User: A short helical target rich in charged residues poses a chemical problem: a binder must bury surface without stranding charges away from water. Here the target is a stretch of bacterial GidA, a tRNA-modifying enzyme, and the binder is an antibody Fv, numbered sequentially along each chain.

Target: MVENQIKYEGYIKRQLEEIEKYRRNEDTALPSDMDYDSIKALSSEVIQKLSDHRPETIGQASRLQGVTPASISILLVYLKTYKR

Starting binder: VH: QVQLPESGPRLVKPSETLSLTCSVSGESISKKNYRWTWIRQHPGKGLEWIGNIQASGSTNYSPSLKTRLTISIDTSKNQFYLRLNSATAADTAVYYCARRGALIPPNSSEGSDEDVWGQGTTVTVSS VL: DIVMTQSPLSLPVTPGEPASISCRSSQSLVDADGINFLDWYLQKPGQSPQLLIYLASNRFSGVPDRFSGSGSGTYFTLKISRVEAEDVGVYYCMQQFQSPLTFGQGTKVEIK

Modelled complex:
Amino acid sequence: MVENQIKYEGYIKRQLEEIEKYRRNEDTALPSDMDYDSIKALSSEVIQKLSDHRPETIGQASRLQGVTPASISILLVYLKTYKR
Amino acid sequence: QVQLPESGPRLVKPSETLSLTCSVSGESISKKNYRWTWIRQHPGKGLEWIGNIQASGSTNYSPSLKTRLTISIDTSKNQFYLRLNSATAADTAVYYCARRGALIPPNSSEGSDEDVWGQGTTVTVSS
Amino acid sequence: DIVMTQSPLSLPVTPGEPASISCRSSQSLVDADGINFLDWYLQKPGQSPQLLIYLASNRFSGVPDRFSGSGSGTYFTLKISRVEAEDVGVYYCMQQFQSPLTFGQGTKVEIK
């Protein structure tokens, strides 16, 4: 009983954290000249989609079919180190 | 392989300008939007970041050096440069150039080769 | 400026034994998405610095798995599970959370 309630509460907390992450980053800009081929962590399918569509924001990228949440997390880390 | 030899005068007189060149070989300096970086290491001391430049010409300078510092880039020569005006003995150091790209955790076991350093050049500021 | 403080500053080691170096920052290096902007470098005698660990815990290309990084916020640790003779040199932590980028004072690792 308590163990199931704790697991459920942990799941809800993680979902709320993901929602906030998307809100913070939806309008985060993607440079128009980004070299997606150099991002080794991305699959070739994701690289092709991003290179072909050239989304302007993380929000736009997240809505492309085949671009997974893992791919978005990789892009966010890249952008944070790219600008520093 | 990319190499970043530093070059320039090894002895600089006080009040004169310290000038160094980083020659990038093995790839075009404008291939990606790297941060082309100068770092120095004082005798018996640690490392100090000086500043960087991107192929666009955009610069970021250490505030402690900013008033004396110019970093420039010449993509046609595949080089970037350090100028530090009004040199003093405190500017005596080993100077490194480095290529710093974005660093991303890989999905595979392979890391990134975005962090590359030159061998360093010693510059002494003395009369 | 973010001040980076390493401990210890000198670390004599015996080959085959573990080693641990800590790094503290004067302010947090973690962003809202949980990314820690802390890197570790090794400068072997007579060489330029080489990157070991980036973003607190990721091994750079070619770095042996005996090196590991951990920590978050203001406290970080570099560990060498079994020290080898080639691991001697000066270890630096560096923050890239904000300009200016700053380094710790260095930890000199040498064979006893």

Model: All structures and outcomes here come from prediction, and none is measured. The starting binder has no reliably modelled position on the target. Each candidate builds on the best design so far, called the reference.

User: Where does heavy-chain isoleucine 104 to threonine land relative to the reference?

Model: Above it, by prediction, so it becomes the reference. The complex settles, with Thr104 against target Tyr78. A smaller, more polar side chain may suit this spot, though there are no dependable earlier contacts to compare.

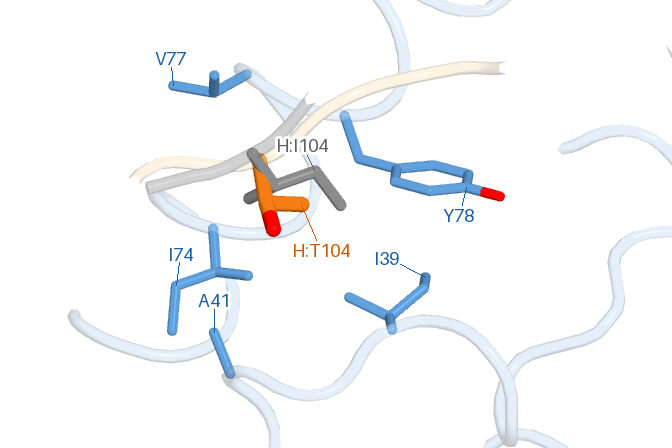
Heavy-chain isoleucine 104 to threonine near target Ile74, Val77 and Tyr78, with the old side chain gray, the new orange and the target blue. Only one of the repeated predictions is pictured each time, with dashes for its possible hydrogen bonds; the description keeps to bonds found in a majority of the models.

User: Do heavy-chain asparagine 33 to phenylalanine and glycine 101 to asparagine make the binder less effective?

Model: Yes, less effective in the model, so both are dropped. Asn33 rests against target Tyr82 and Gly101 grazes target Thr81, but the candidate has no dependable placement. Either larger replacement might crowd this helix.

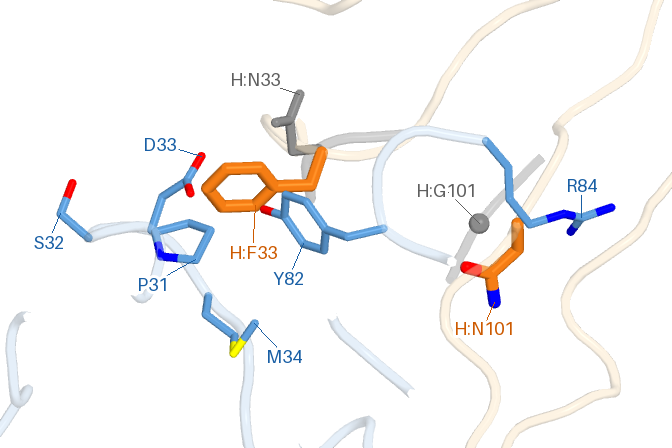
Heavy-chain asparagine 33 to phenylalanine and glycine 101 to asparagine, overlaid on the earlier pose near target Asp33, Tyr82 and Arg84.

User: Do heavy-chain glutamate 114 to serine and light-chain glutamine 96 to methionine reduce the hold on the target?

Model: No, the predicted hold becomes firmer, and both stay. Position 114 makes no lasting contact either way. Gln96 lies against target Arg84, whereas Met96 only brushes it and Thr81. These contacts leave the gain unexplained.

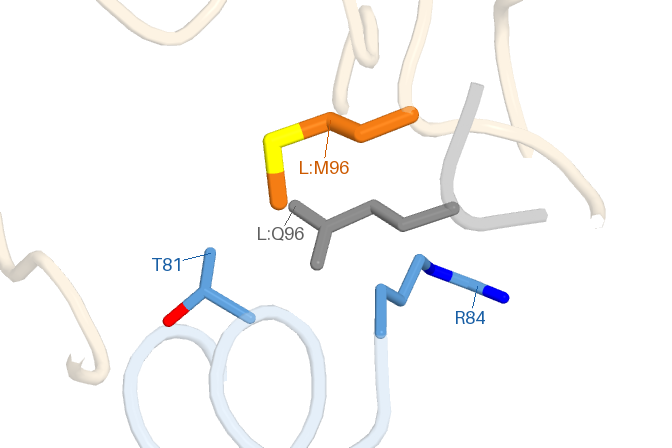
Light-chain glutamine 96 to methionine beside target Thr81 and Arg84.

User: I'm worried that heavy-chain glutamine 54 to glutamate and proline 105 to leucine might wreck binding. Should I be?

Model: No, they are expected to enhance it, and both carry forward. Position 54 trades a glancing contact with target Tyr82 for a salt bridge to target Lys83. Leu105, like the proline, sits against target Val77, a natural hydrophobic partner. Heavy-chain Arg35 and Leu103 also gain hydrogen bonds, so the credit cannot be assigned.

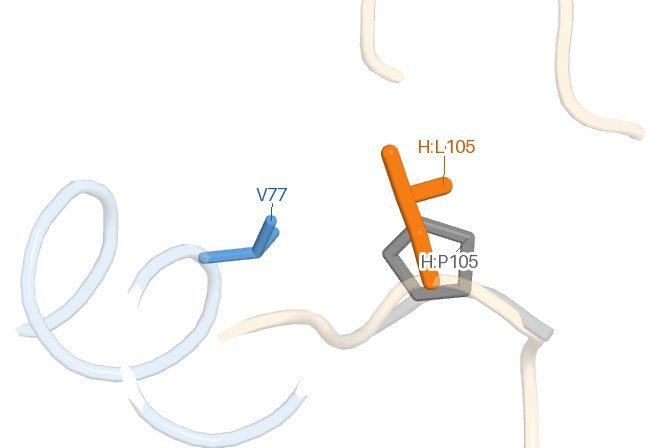
Heavy-chain proline 105 to leucine beside target Val77.

User: Predict how affinity shifts with heavy-chain glycine 101 to phenylalanine, light-chain alanine 32 to tyrosine and light-chain phenylalanine 37 to tyrosine.

Model: Sharply downward, by prediction, so none stays. In the reference, Gly101 skims target Thr81, Ala32 hydrogen-bonds through its backbone to target Arg24, and Phe37 lies against target Lys80 and Arg84. The candidate cannot be placed reliably, perhaps because rings overfill the small positions.

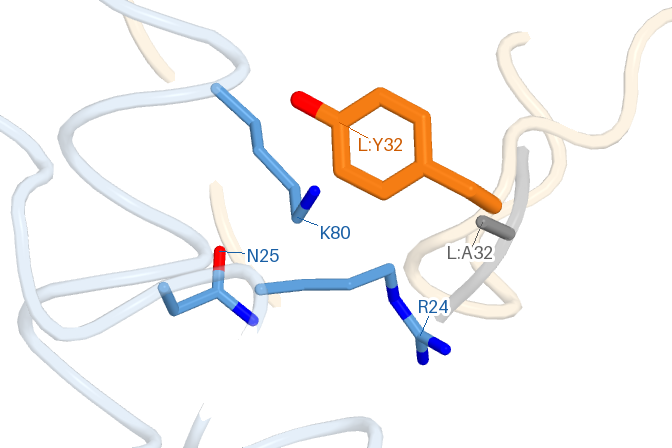
Light-chain alanine 32 to tyrosine, overlaid on the earlier pose near target Arg24, Asn25 and Lys80.

User: How does heavy-chain arginine 100 to leucine affect the thermodynamic favourability of binding?

Model: It goes down in the model, so arginine stays. Arg100 hydrogen-bonds to the backbone of target Arg84, which leucine can only lean against. Target Arg84 finds other partners, but heavy-chain Arg35 and Leu103 each lose a hydrogen bond. This spot seems to prefer a donor.

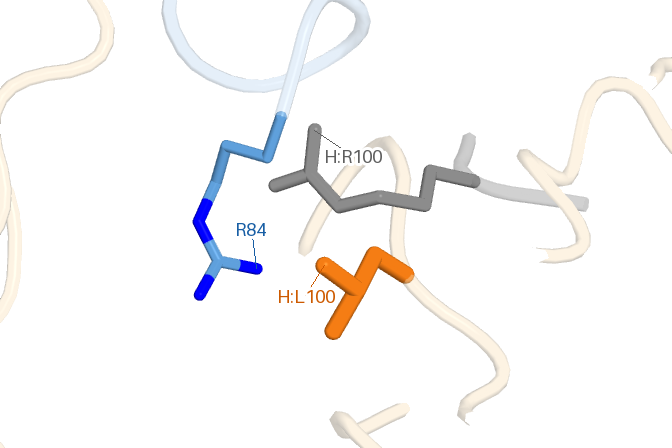
Heavy-chain arginine 100 to leucine beside target Arg84.

User: Where does a candidate with heavy-chain proline 106 to arginine, light-chain leucine 55 to methionine and light-chain phenylalanine 97 to histidine land?

Model: Far below the reference, as computed, and it is discarded. Pro106 nestles against target Ile74, while arginine merely grazes target Ala41. Met55 keeps target Thr81 and adds Val77, and His97 retains the backbone bond to target Arg84. Heavy-chain Leu103 loses its grip, so a disturbed heavy-chain loop is a plausible cause.

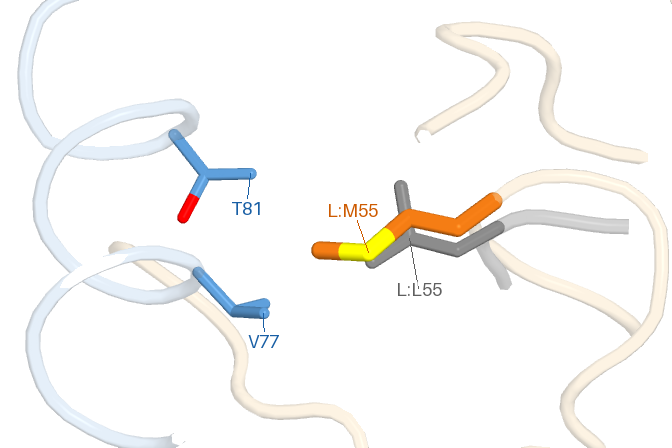
Light-chain leucine 55 to methionine beside target Val77 and Thr81.

User: Do heavy-chain lysine 32 to arginine, light-chain phenylalanine 97 to glutamate and light-chain leucine 101 to arginine render the binder less effective?

Model: No, it is predicted to be more effective, and all three stay. Previously unengaged, position 32 forms a salt bridge with target Asp33, and position 101 hydrogen-bonds to the backbone of target Arg84. Glu97 keeps its backbone bond to that arginine and adds a salt bridge. Together they plausibly complement the local charges.

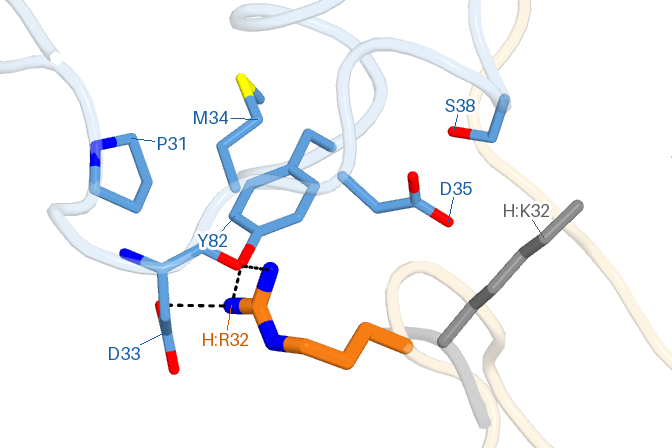
Heavy-chain lysine 32 to arginine near target Asp33, Asp35 and Tyr82.

User: Do heavy-chain arginine 35 to tyrosine and light-chain aspartate 33 to arginine loosen the hold?

Model: Yes, the modelled hold is greatly reduced, and both are dropped. Light-chain Asp33 forms salt bridges with target Arg24 and Lys80 and a hydrogen bond with target Asn25. The binder now sits differently, with Arg33 near target Arg84, a like charge. Tyr35 bonds to the target backbone at Arg84 instead of Tyr82 and Lys83. Reversing a charge facing a basic patch probably contributes.

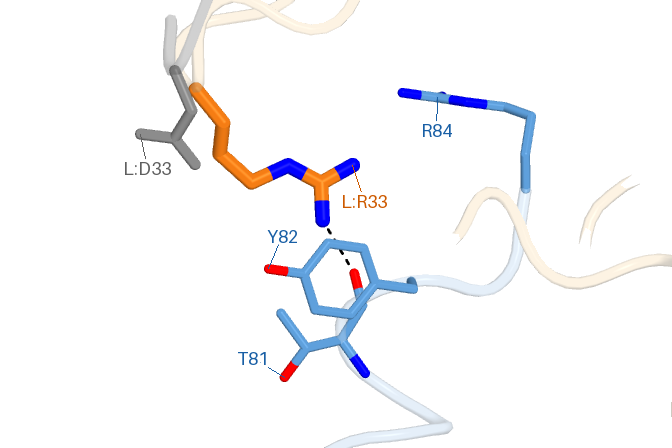
Light-chain aspartate 33 to arginine near target Thr81, Tyr82 and Arg84, with the old binder overlaid on the new pose.

User: Should I worry about heavy-chain asparagine 33 to glutamine, alanine 102 to proline and serine 114 to glutamate?

Model: No, predicted binding improves, and this becomes the reference. Gln33 stays against target Tyr82 but loses asparagine's hydrogen bonds to target Ser38 and Tyr78. Pro102, like alanine, fits against target Tyr78, Thr81 and Tyr82, and the restored Glu114 just reaches target Ser38. The contacts show no clear cause, though proline may stiffen the loop.

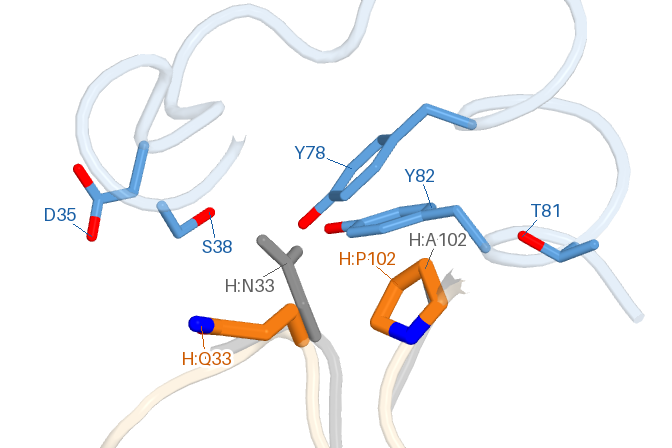
Heavy-chain alanine 102 to proline and asparagine 33 to glutamine near target Ser38, Tyr78, Thr81 and Tyr82.

User: Which way does light-chain aspartate 31 to isoleucine shift affinity?

Model: Downward, with a large predicted drop, so aspartate stays. Isoleucine touches target Val77 and Lys80 but cannot replace the salt bridge to that lysine. The binder shifts, and heavy-chain Arg32, Leu103 and Thr104 lose polar contacts. This lone replacement suggests that the charge pair anchors the wider interface.

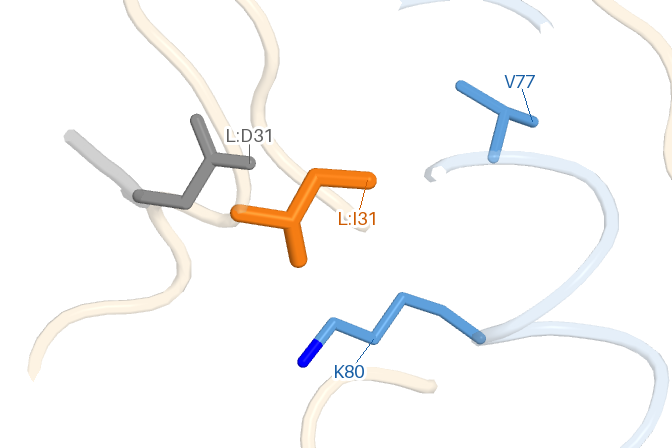
Light-chain aspartate 31 to isoleucine near target Val77 and Lys80, with the old binder overlaid on the new pose.

User: How is the favourability of binding affected by heavy-chain arginine 32 to lysine and asparagine 107 to aspartate?

Model: It is essentially unaffected in the model, and the reference stands. Lysine preserves the salt bridge to target Asp33, so either positive side chain seems adequate. Asp107 remains against target Ala41 but loses asparagine's hydrogen bond to its backbone.

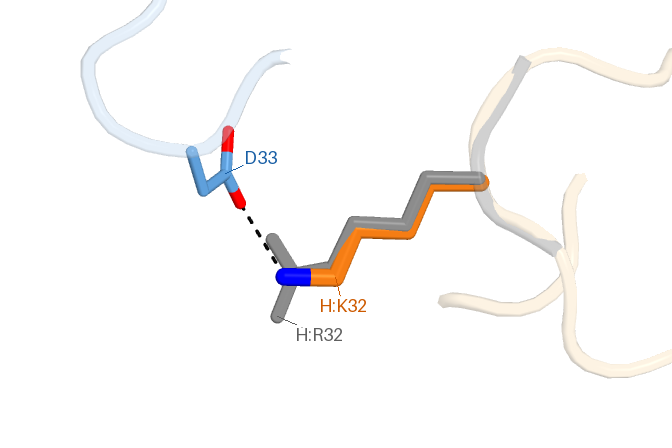
Heavy-chain arginine 32 to lysine beside target Asp33.

User: Where does heavy-chain proline 102 to aspartate land?

Model: Far below the reference, by prediction, so proline remains. Aspartate keeps touching target Tyr78 and Thr81, even hydrogen-bonding to the latter, but loses Tyr82. Heavy-chain Arg32 also leaves target Asp33 for the like-charged Lys40. A niche that accepts alanine and proline probably penalizes burying a charge.

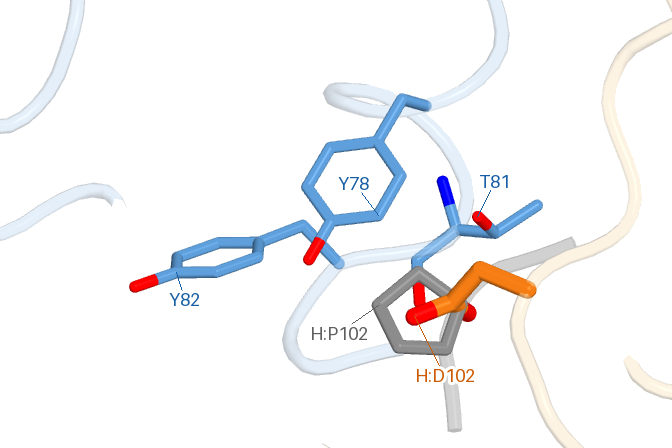
Heavy-chain proline 102 to aspartate near target Tyr78, Thr81 and Tyr82.

User: Do heavy-chain arginine 35 to isoleucine and leucine 105 to methionine make the binder less effective?

Model: Yes, the prediction is weaker binding, and neither stays. Arg35 hydrogen-bonds to the target backbone at Tyr82, Lys83 and Arg84, while isoleucine only rests against the last two. Met105 keeps target Val77 but loses Ser73 and Ile74. Either loss could matter, and a regained salt bridge between heavy-chain Glu54 and target Lys83 does not compensate.

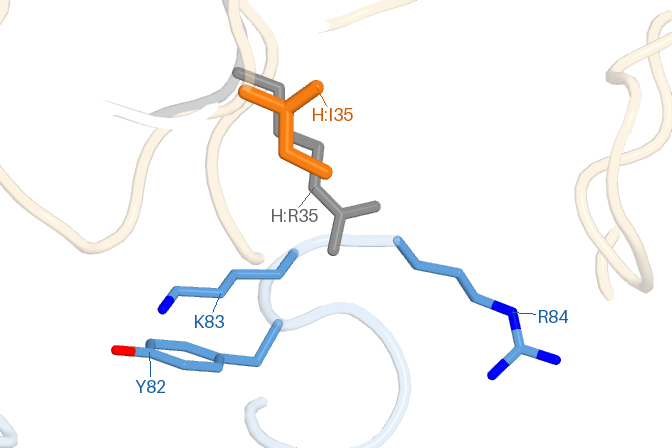
Heavy-chain arginine 35 to isoleucine near target Tyr82, Lys83 and Arg84.

User: Do heavy-chain proline 102 to asparagine, heavy-chain asparagine 107 to glutamine and light-chain aspartate 31 to alanine reduce the hold?

Model: Yes, the computed hold is much weaker, so all are dropped. The original residues engage target Tyr78, Thr81, Tyr82, Ala41 and Lys80, whereas the candidate has no trustworthy placement. Alanine cannot pair with the lysine's charge, echoing the isoleucine result, but the other replacements may contribute.

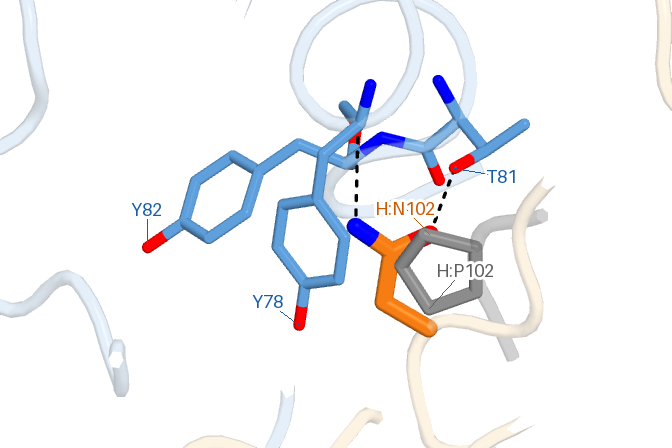
Heavy-chain proline 102 to asparagine near target Tyr78, Thr81 and Tyr82.

User: Might heavy-chain arginine 32 to threonine, heavy-chain leucine 105 to phenylalanine and light-chain isoleucine 35 to histidine wreck binding?

Model: Yes, binding is predicted to worsen greatly, and the reference stands. Thr32 touches target Asp33 without a salt bridge. Phe105 and His35 both keep target Val77, but the former loses Ser73 and Ile74 and the latter Lys80. Heavy-chain Thr104 also loses its hydrogen bonds to the target backbone. Charge pairing and fit probably both suffer.

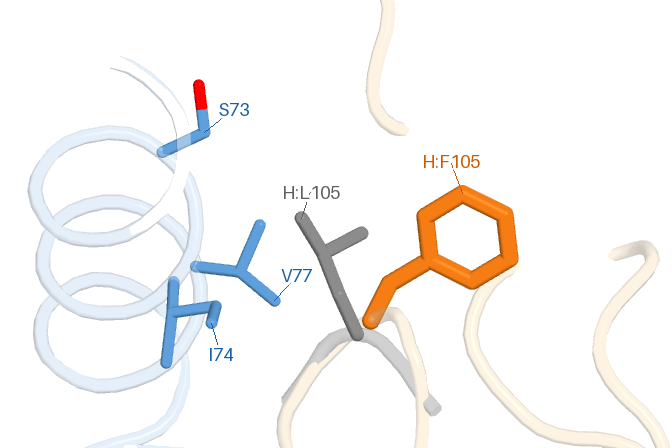
Heavy-chain leucine 105 to phenylalanine near target Ser73, Ile74 and Val77.

User: Which design is best overall, and what does this target want?

Model: The best is the candidate that introduces heavy-chain Gln33 and Pro102, with a confidently modelled interface and far better predicted binding than the start.

Final binder: VH: QVQLPESGPRLVKPSETLSLTCSVSGESISKRQYRWTWIRQHPGKGLEWIGNIEASGSTNYSPSLKTRLTISIDTSKNQFYLRLNSATAADTAVYYCARRGPLTLPNSSEGSDEDVWGQGTTVTVSS VL: DIVMTQSPLSLPVTPGEPASISCRSSQSLVDADGINFLDWYLQKPGQSPQLLIYLASNRFSGVPDRFSGSGSGTYFTLKISRVEAEDVGVYYCMQMEQSPRTFGQGTKVEIK

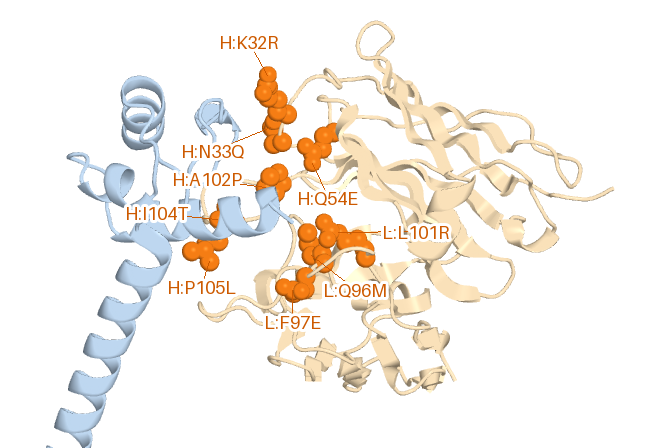
The final complex, with the target pale blue, the binder pale orange and side chains that differ from the start as orange spheres.

The predictions favor compact, uncharged side chains along the target helix from Ser73 to Tyr82: heavy-chain Pro102, Thr104 and Leu105, supported by light-chain Ile35 and Leu55. Around them, they favor complementary charges. Light-chain Asp31 and Asp33 meet target Lys80, Asp33 also reaches target Arg24, light-chain Glu97 pairs with target Arg84, and heavy-chain arginine or lysine at 32 meets target Asp33. Heavy-chain Arg35 and light-chain Arg101 donate hydrogen bonds to the backbone at the target's end.

The clearest things to avoid, from lone replacements, are a hydrophobic residue at light-chain 31, an acid at heavy-chain 102 and leucine in place of heavy-chain Arg100. With less certainty, the predictions also disfavor enlarging heavy-chain Gly101, removing heavy-chain Arg35 and reversing the charge of light-chain Asp33.